# Antibody interface review: Pyramidobacter lactoylglutathione lyase

The target was lactoylglutathione lyase from Pyramidobacter. The binder, an antibody Fv, covered a site of strands and loops beside a helix, where nonpolar side chains lay among charged ones.

Target sequence: MIKNIEKVSFFLLFHEGGWLLMYSMAHVGIRVQDLHRSLRFYVDALGGTKDKEFKMPSGSHLVFVRFADFSVELICKPGDERVPGRNHLAISVPSMEDALRRLSGCGFAAGPVGPMGDHARNCFLSGPDGEIIELCEGSL

Starting Fv: VH: EVTLKESGPALVKPTQTLTLTCTFSGFSPTAKYPGFGWIRQPPGKALEWLANIIGDDIISYNPSLKNRLTISKDTSKNQVVLTMTNMDPVDTATYYCARRYGQYFDVWGQGTMVTVSS VL: DIQMTQSPSSLSASVGDRVTITCLASEDIYFFLAWYQQKPGKAPKLLIYAADDLQSGVPSRFSGSGSGTDYTLTISSLQPEDFATYYCQQAFALPLTFGGGTKVEIK

In silico complex, binder last:
């Protein structure tokens, strides 16, 4: 049942609305202000699986959320006031309609869906701490 | 080259239903998710987004127009159709069909003026 | 809804002038902003997307900048064909919304 998944995991290329290159990424580090709130978004709304957890000597709390072929590393350090930049994370979804429905059911809004080349479509949204997330359906 | 052309009635009476057709050409024959939107512009006023359709199945509407709008696409005829019910004189505008490019509108039709009057 | 406020509503300028048009969003739109040019009786034309990316075929005298809620269109040396009305549009959230327009006229 996995035989064509590898093609999907290499495909998110740079496009005009953002800069994303994704080939079976090991993880992307995202700084967050409230770990419980972010876990509701990445696990409950986006369907990731909570994985490894680390408490660093610096006071940072790290939680990995695993998806099919990549992970998101949530980095929470109490009192950190930094604001996310223009970078964004793209997540491949099997069904845009189902993803949008689940987001709405969890209380999160998404931006407009747009075509992404001939064989894909995407949509952008803000995570709870202002991070930019792209959902992608299809292949480039 | 992608082209879009709107067609429909120039004059509509209040309470009637407006049907506008956008005829498009120049898309790749293998495109899976061609994207379109409808935008209107009252005389001398700003642009107002009405609806999008991405592929055949992701549709969004301006919520200020509460169930007055229906957008559909007929790929066999190369047409996108907008239906707007219960027309009122405030709906007088030039109506544009446009192609979505990423999150934006990169190709526009010439527009069709619709006047709503008794 | 995200409201887009353009300023000025109109301006007069001469050929060769540097022109700056401002667009203010009522909340952060994270660089999801487009600029359109519209001439009388014509449809809008996309100039800039993603706040600062030039659409294919648009002259390099056009540039976009900004972040957060504040965005700017600059025409570095105004040409006769640039006298038009300019609109910004946010592409971050539904409903998609446009600014009120800025009319650039011959001085």
């Amino acid at each position: 049942m996995i035989k064509n998944i590898e093609k999907v995991s290499f495909f998110l290329l740079f496009h005009e609305g953002g800069w994303l290159l994704m080939y079976s990424m090991a993880h992307v580090g995202i700084r967050v202000q409230d770990l419980h709130r972010s876990l509701r978004f990445y696990v409950d709304a986006l369907g990731g699986t909570k994985d490894k957890e680390f408490k660093m000597p610096s006071g940072s709390h790290l939680v990995f959320v695993r998806f099919a072929d990549f992970s998101v590393e949530l980095i929470c350090k109490p009192g950190d006031e930094r604001v996310p930049g223009r970078n964004h994370l793209a997540i491949s979804v099997p069904s845009m309609e189902d993803a949008l429905r689940r987001l709405s059911g969890c209380g999160f809004a998404a931006g407009p869906v747009g075509p992404m080349g001939d064989h894909a479509r995407n949509c952008f949204l803000s995570g709870p701490d202002g991070e930019i997330i792209e959902l992608c359906e299809g292949s480039l | 080259e992608v082209t879009l052309k709107e067609s429909g009635p120039a004059l509509v009476k209040p309470t009637q239903t407006l049907t506008l057709t956008c005829t498009f050409s120049g898309f790749s024959p293998t495109a899976k998710y061609p994207g379109f939107g409808w935008i209107r512009q009252p005389p001398g006023k700003a642009l107002e987004w009405l609806a999008n359709i991405i592929g055949d199945d992701i549709i969004s509407y301006n919520p200020s127009l509460k169930n007055r709008l229906t957008i559909s696409k007929d790929t066999s005829k190369n047409q996108v159709v907008l239906t707007m019910t219960n027309m009122d004189p405030v709906d007088t505008a030039t109506y544009y069909c446009a192609r979505r490019y990423g999150q934006y509108f990169d190709v526009w039709g010439q527009g069709t003026m619709v006047t709503v009057s008794s | 809804d995200i409201q887009m406020t353009q300023s000025p509503s109109s301006l007069s300028a001469s050929v060769g002038d540097r022109v700056t048009i401002t667009c203010l969003a009522s909340e952060d739109i994270y660089f999801f902003l487009a600029w359109y040019q519209q001439k009388p009786g014509k449809a809008p034309k996309l100039l800039i997307y993603a706040a600062d990316d030039l659409q294919s075929g648009v002259p390099s005298r056009f540039s976009g900048s900004g972040s957060g809620t504040d965005y700017t269109l600059t025409i570095s040396s105004l040409q006769p064909e640039d006298f038009a009305t300019y609109y910004c549009q946010q592409a971050f959230a539904l409903p998609l919304t446009f600014g009120g327009g800025t009319k650039v006229e011959i001085k």

All structures and binding effects were computed, and none was measured experimentally. Numbering is sequential along each chain; H: and L: mark the antibody's heavy and light chains, and target residues have no prefix. Each mutant was built on and compared with the working design, the best at that point.

## The central strands and their flanks

The first mutant was H:I54V/L:F31W. H:I54 lay against V113, G114, P115 and R121, with a backbone hydrogen bond to R121, while L:F31 rested on R86. Computed binding went up, and this became the working design. Both replacements kept those contacts. Elsewhere, H:T30 bonded to D118 as H:A31 left it, H:I58 reached L100, and H:Q103 bonded to the P112 backbone. The smaller valine may have let the heavy chain settle, or tryptophan may have offered arginine a broader face.

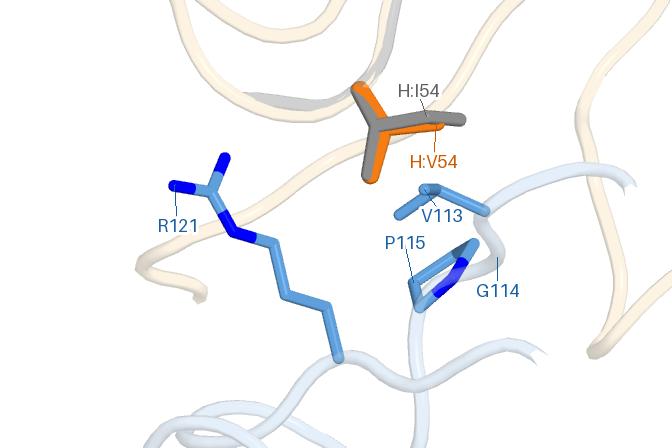
H:I54V beside V113, G114, P115 and R121, with the old binder laid onto the new pose, the old side chain gray, the new one orange and target residues blue. Dashes in these pictures mark polar contacts in a single prediction; the text goes by what most predictions agree on, which may be fewer bonds.

H:Q103M/L:A93R replaced a glutamine that hydrogen-bonded to P112 and N122 and leaned on F124, along with an alanine that grazed G111 and P112. The mutant ranked far lower. It could not be placed reliably, so its contacts were unknown. Methionine cannot reproduce the amide's hydrogen bonds, and arginine may have been too bulky.

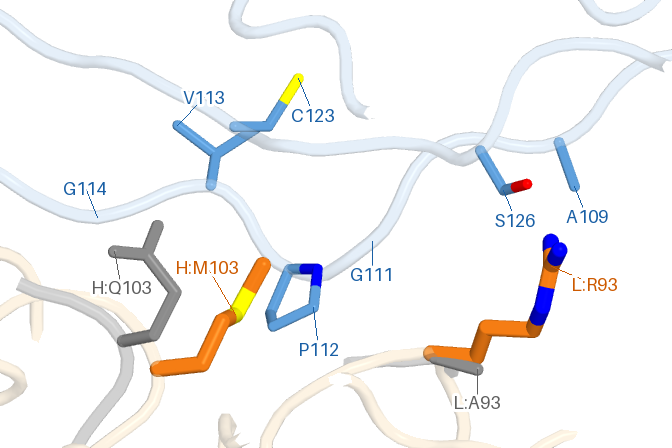
H:Q103M/L:A93R laid onto the earlier design's pose, near G111, P112, V113 and C123.

In L:F32Q/L:A50P/L:A93L, the original phenylalanine contacted F124, L:A50 had no consistent partner, and L:A93 skimmed G111 and P112. The combination was predicted to be harmful. L:P50 gained a backbone hydrogen bond to R86 and L:L93 reached A109 and A110, but L:Q32 hardly met F124, and CDR-L2 lost contacts with P57, S58 and K77. Those losses probably outweighed the gains.

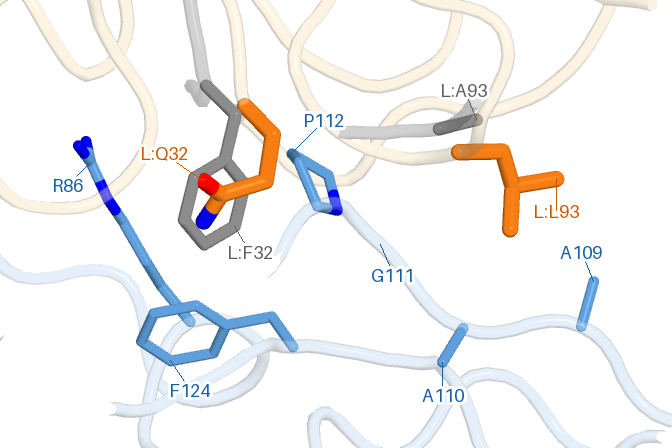
L:A93L and L:F32Q with R86, A109, A110, P112 and F124.

H:Y33W/L:D52W/L:D53T/L:F92L spanned both flanks. H:Y33 covered H119, A120 and R121, and L:F92 covered L125 and S126. L:D52 sat near D80, bonded to K77 and paired with R82; L:D53 paired with K77 and bonded to S58 and S60. The modelled interface deteriorated sharply. H:W33 extended to E137 and G138, but both aspartates' salt bridges vanished, and L:L92 withdrew from L125 and S126. Lost charge pairing and aromatic packing were plausible causes, leaving the effect of H:Y33W itself unresolved.

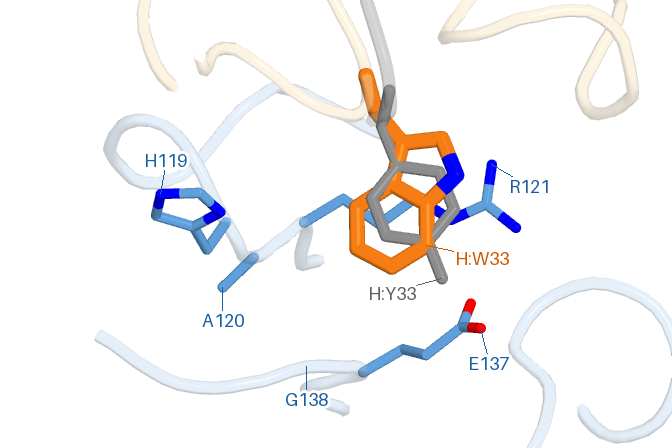
H:Y33W with H119, A120, R121, E137 and G138.

H:Q103T/L:Y30D altered the glutamine bonded to P112 and N122 and a tyrosine lying on S126 and I132. Computed binding went down steeply, and no dependable pose emerged. Threonine was perhaps too short to make glutamine's bonds, while aspartate would have brought charge next to nonpolar I132.

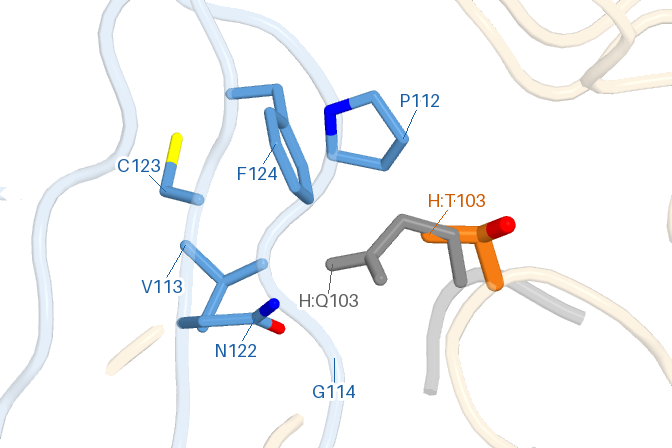
H:Q103T among P112, V113, N122 and F124.

## The edges at D118 and S58

H:K32R/L:L54T changed residues that made main-chain hydrogen bonds, H:K32 with D118 and L:L54 with S58, against which the leucine also rested. This mutant was predicted to bind far more weakly, and its position on the target was uncertain. The earlier contacts did not explain so large an effect, since either replacement could in principle keep a backbone bond.

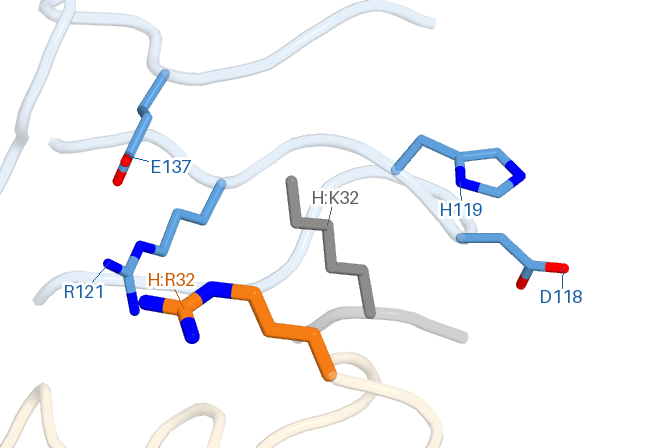
H:K32R laid onto the earlier design's pose, beside D118, H119, R121 and E137.

Next came L:Y30V/L:D53Q/L:L54W. The tyrosine had touched S126 and I132, the aspartate S58, S60 and K77, and the leucine S58. The mutant ranked higher and became the working design. L:V30 met R86 and I132, L:Q53 kept the serine hydrogen bonds without the K77 salt bridge, and L:W54 lay on S58. A new salt bridge from L:D28 to R86 may have offset the losses, which included the H:T30 bond to D118.

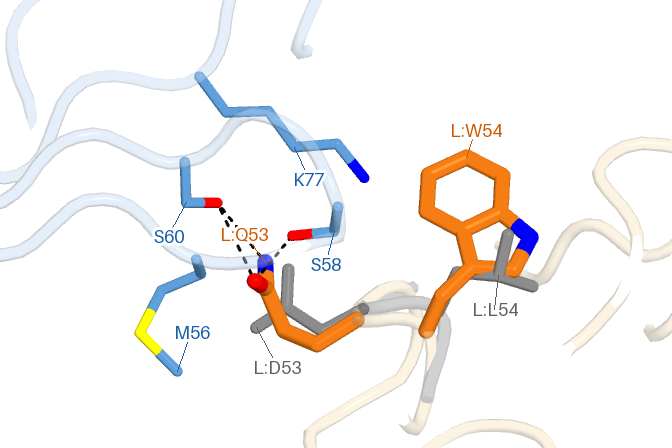
L:D53Q and L:L54W with M56, S58, S60 and K77.

## The surfaces around P115 and I132

H:R100I/L:V30Y/L:Q53D/L:W54Q replaced an arginine that touched P115 and bonded to the V113 backbone. In the light chain, valine had contacted R86 and I132, glutamine S58 and S60, and tryptophan S58. The modelled interface improved, and all four mutations were carried forward.

H:I100 stayed on P115, H:G102 gained a main-chain bond with that proline, and H:T30 regained D118. The restored L:Y30 covered S126, G130 and I132, with L:W31 also reaching I132. L:D53 and L:Q54 had no lasting contacts, and the L:D28 salt bridge disappeared. A nonpolar neighbor for P115 and fuller coverage of I132 may have mattered more than the S58 edge, although no mutation was tested alone.

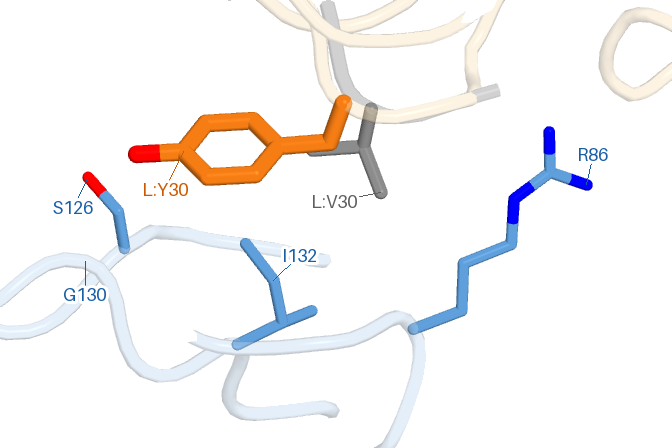
L:V30Y with R86, S126, G130 and I132.

H:I100F/L:F32I exchanged the side-chain types facing P115 and F124, respectively. Computed binding went down. H:F100 shifted to P112, V113 and G114, H:Y101 took up P115 and G117, and H:V54 lost its packing against R121. L:I32 still touched F124. The larger H:F100 may have displaced its neighbors, or isoleucine may have matched F124 less well than a ring did.

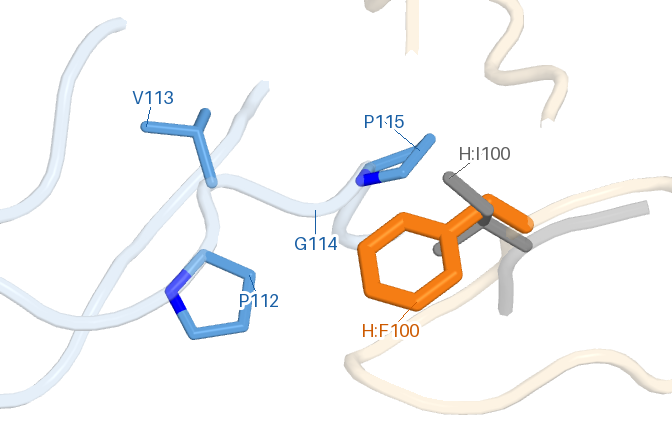
H:I100F along P112, V113, G114 and P115.

## The charged patch at R121 and the adjoining strands

In H:A31K/H:D57E/H:I58Y, the alanine had only brushed D118, the aspartate had paired with R121 near like-charged E97, and the isoleucine had nestled among M96, E97, L100, V113 and R121. The mutant ranked lower. H:K31 formed a salt bridge with D118, H:E57 kept its own with R121, and H:Y58 added a bond to the E97 backbone. However, H:S28 and H:T30 lost their bonds to D118, as did H:G102 to P115, suggesting that the larger side chains disturbed the fit.

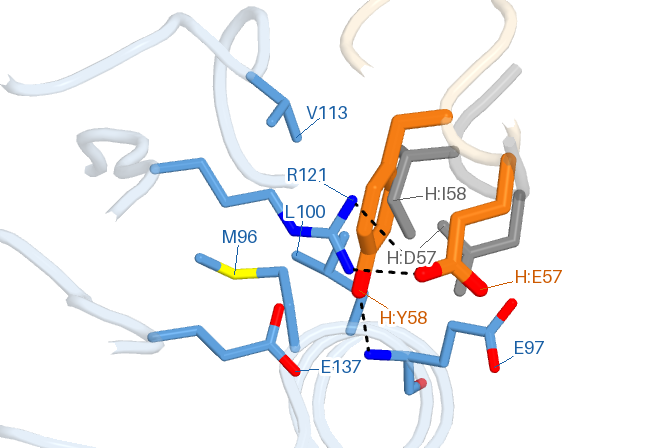
H:I58Y and H:D57E with M96, E97, L100, V113 and R121.

H:G102V/L:Y30L changed the glycine bonded to the P115 backbone and the tyrosine spanning S126, G130 and I132. Weaker binding was predicted. H:V102 lost the bond, L:L30 retained only I132, and L:F92 slipped off I132. Glycine may have allowed a close backbone approach that valine hindered. The tyrosine's share was unclear, since a mutant containing L:Y30V had earlier ranked higher.

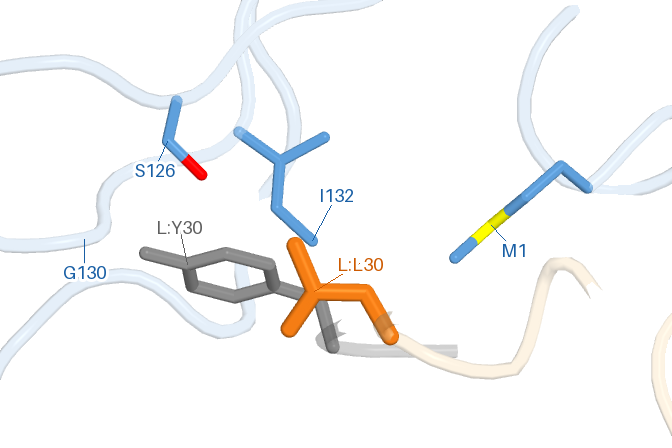
L:Y30L with M1, S126, G130 and I132.

H:A31R/H:D57Y/H:I100L/H:Y101M involved a faint contact with D118, the R121 salt bridge, and firm and marginal contacts with P115, in that order. The set was predicted to be harmful. H:R31 paired with D118 and H:L100 kept P115, but H:M101 had no stable partner and H:Y57 merely grazed E97. H:I58 also left M96 and R121, and H:S28 lost D118. The new salt bridge apparently did not repay the disruption around R121.

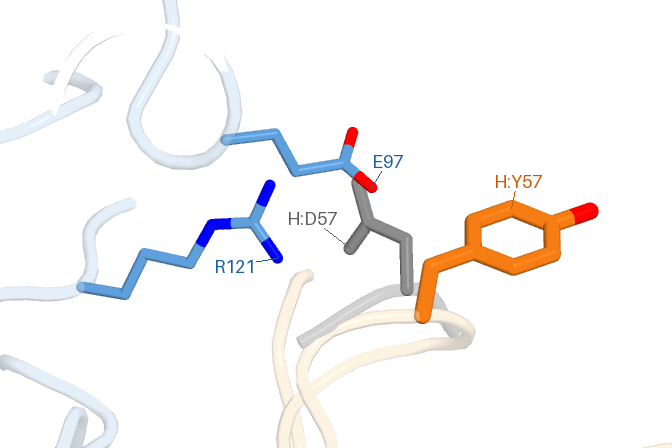
H:D57Y beside E97 and R121.

Before H:G55I/H:D57E/L:A51F/L:L94V, the glycine skimmed R121, the aspartate paired with it, the alanine had no regular contact, and the leucine rested on P112. The modelled interface deteriorated. H:I55 gained a backbone bond to R121, L:F51 reached R86, and L:V94 kept P112. Yet H:E57 made no salt bridge, and H:V54 lost G114 and its bond to R121. Because glutamate had kept the bridge in another mutant, H:G55I may have reshaped the loop.

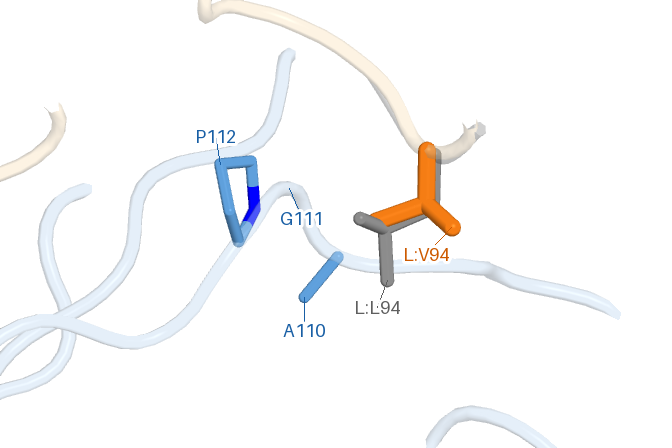
L:L94V near A110, G111 and P112.

H:Y33H/H:D57N/L:F32N replaced the tyrosine over H119, A120 and R121, the aspartate paired with R121, and the phenylalanine on F124. It ranked far below the working design. H:H33 lost H119, H:N57 traded the salt bridge for hydrogen bonds to E97 and R121, L:N32 scarcely reached F124, and L:Y30 left S126. Weakening several patches at once probably accounted for the size of the drop.

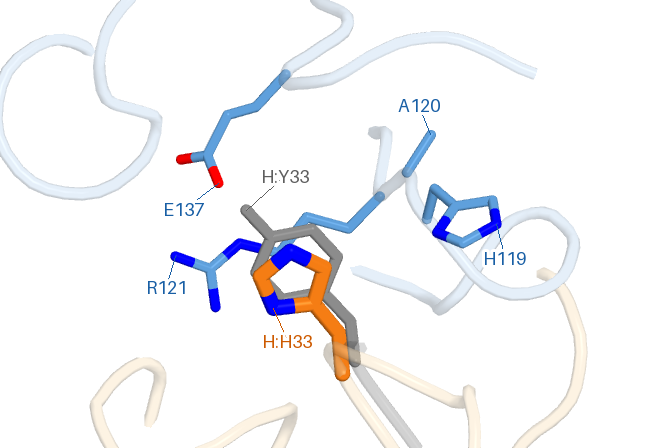
H:Y33H with H119, A120, R121 and E137.

## The whole interface

The best design was the eighth mutant, which differed from the start by H:I54V/H:R100I/L:F31W/L:L54Q and was predicted to bind far more tightly.

Final Fv: VH: EVTLKESGPALVKPTQTLTLTCTFSGFSPTAKYPGFGWIRQPPGKALEWLANIVGDDIISYNPSLKNRLTISKDTSKNQVVLTMTNMDPVDTATYYCARIYGQYFDVWGQGTMVTVSS VL: DIQMTQSPSSLSASVGDRVTITCLASEDIYWFLAWYQQKPGKAPKLLIYAADDQQSGVPSRFSGSGSGTDYTLTISSLQPEDFATYYCQQAFALPLTFGGGTKVEIK

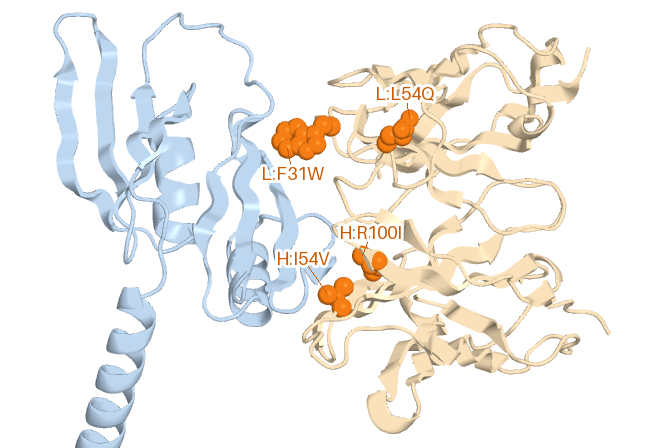
The final complex, with the target pale blue, the binder pale orange and side chains that differ from the start as orange spheres.

The predictions favored aliphatic side chains along P112 to P115: H:V54, H:I100, L:L94 and L:L96, with H:I58 extending to the helix. They favored aromatic rings at H:Y33 over H119 to R121, L:F32 on F124, L:Y30 and L:F92 around S126 and I132, and L:W31 against R86 and I132. Polar support came from the H:Q103 amide at P112 and N122, the H:G102 backbone at P115, CDR-H1 hydrogen bonds to D118, and salt bridges from H:D57 to R121 and L:D52 to R86. Contact with S58 appeared dispensable.

The predictions disfavored mutants that replaced H:Q103, H:D57 or L:F32, enlarged H:G55 or H:G102, or put a ring at H:100. Even H:K32R/L:L54T, which looked mild, fared badly, and added contacts often failed to compensate for disturbed ones. Since every mutant combined mutations, these preferences for individual positions remained inferences.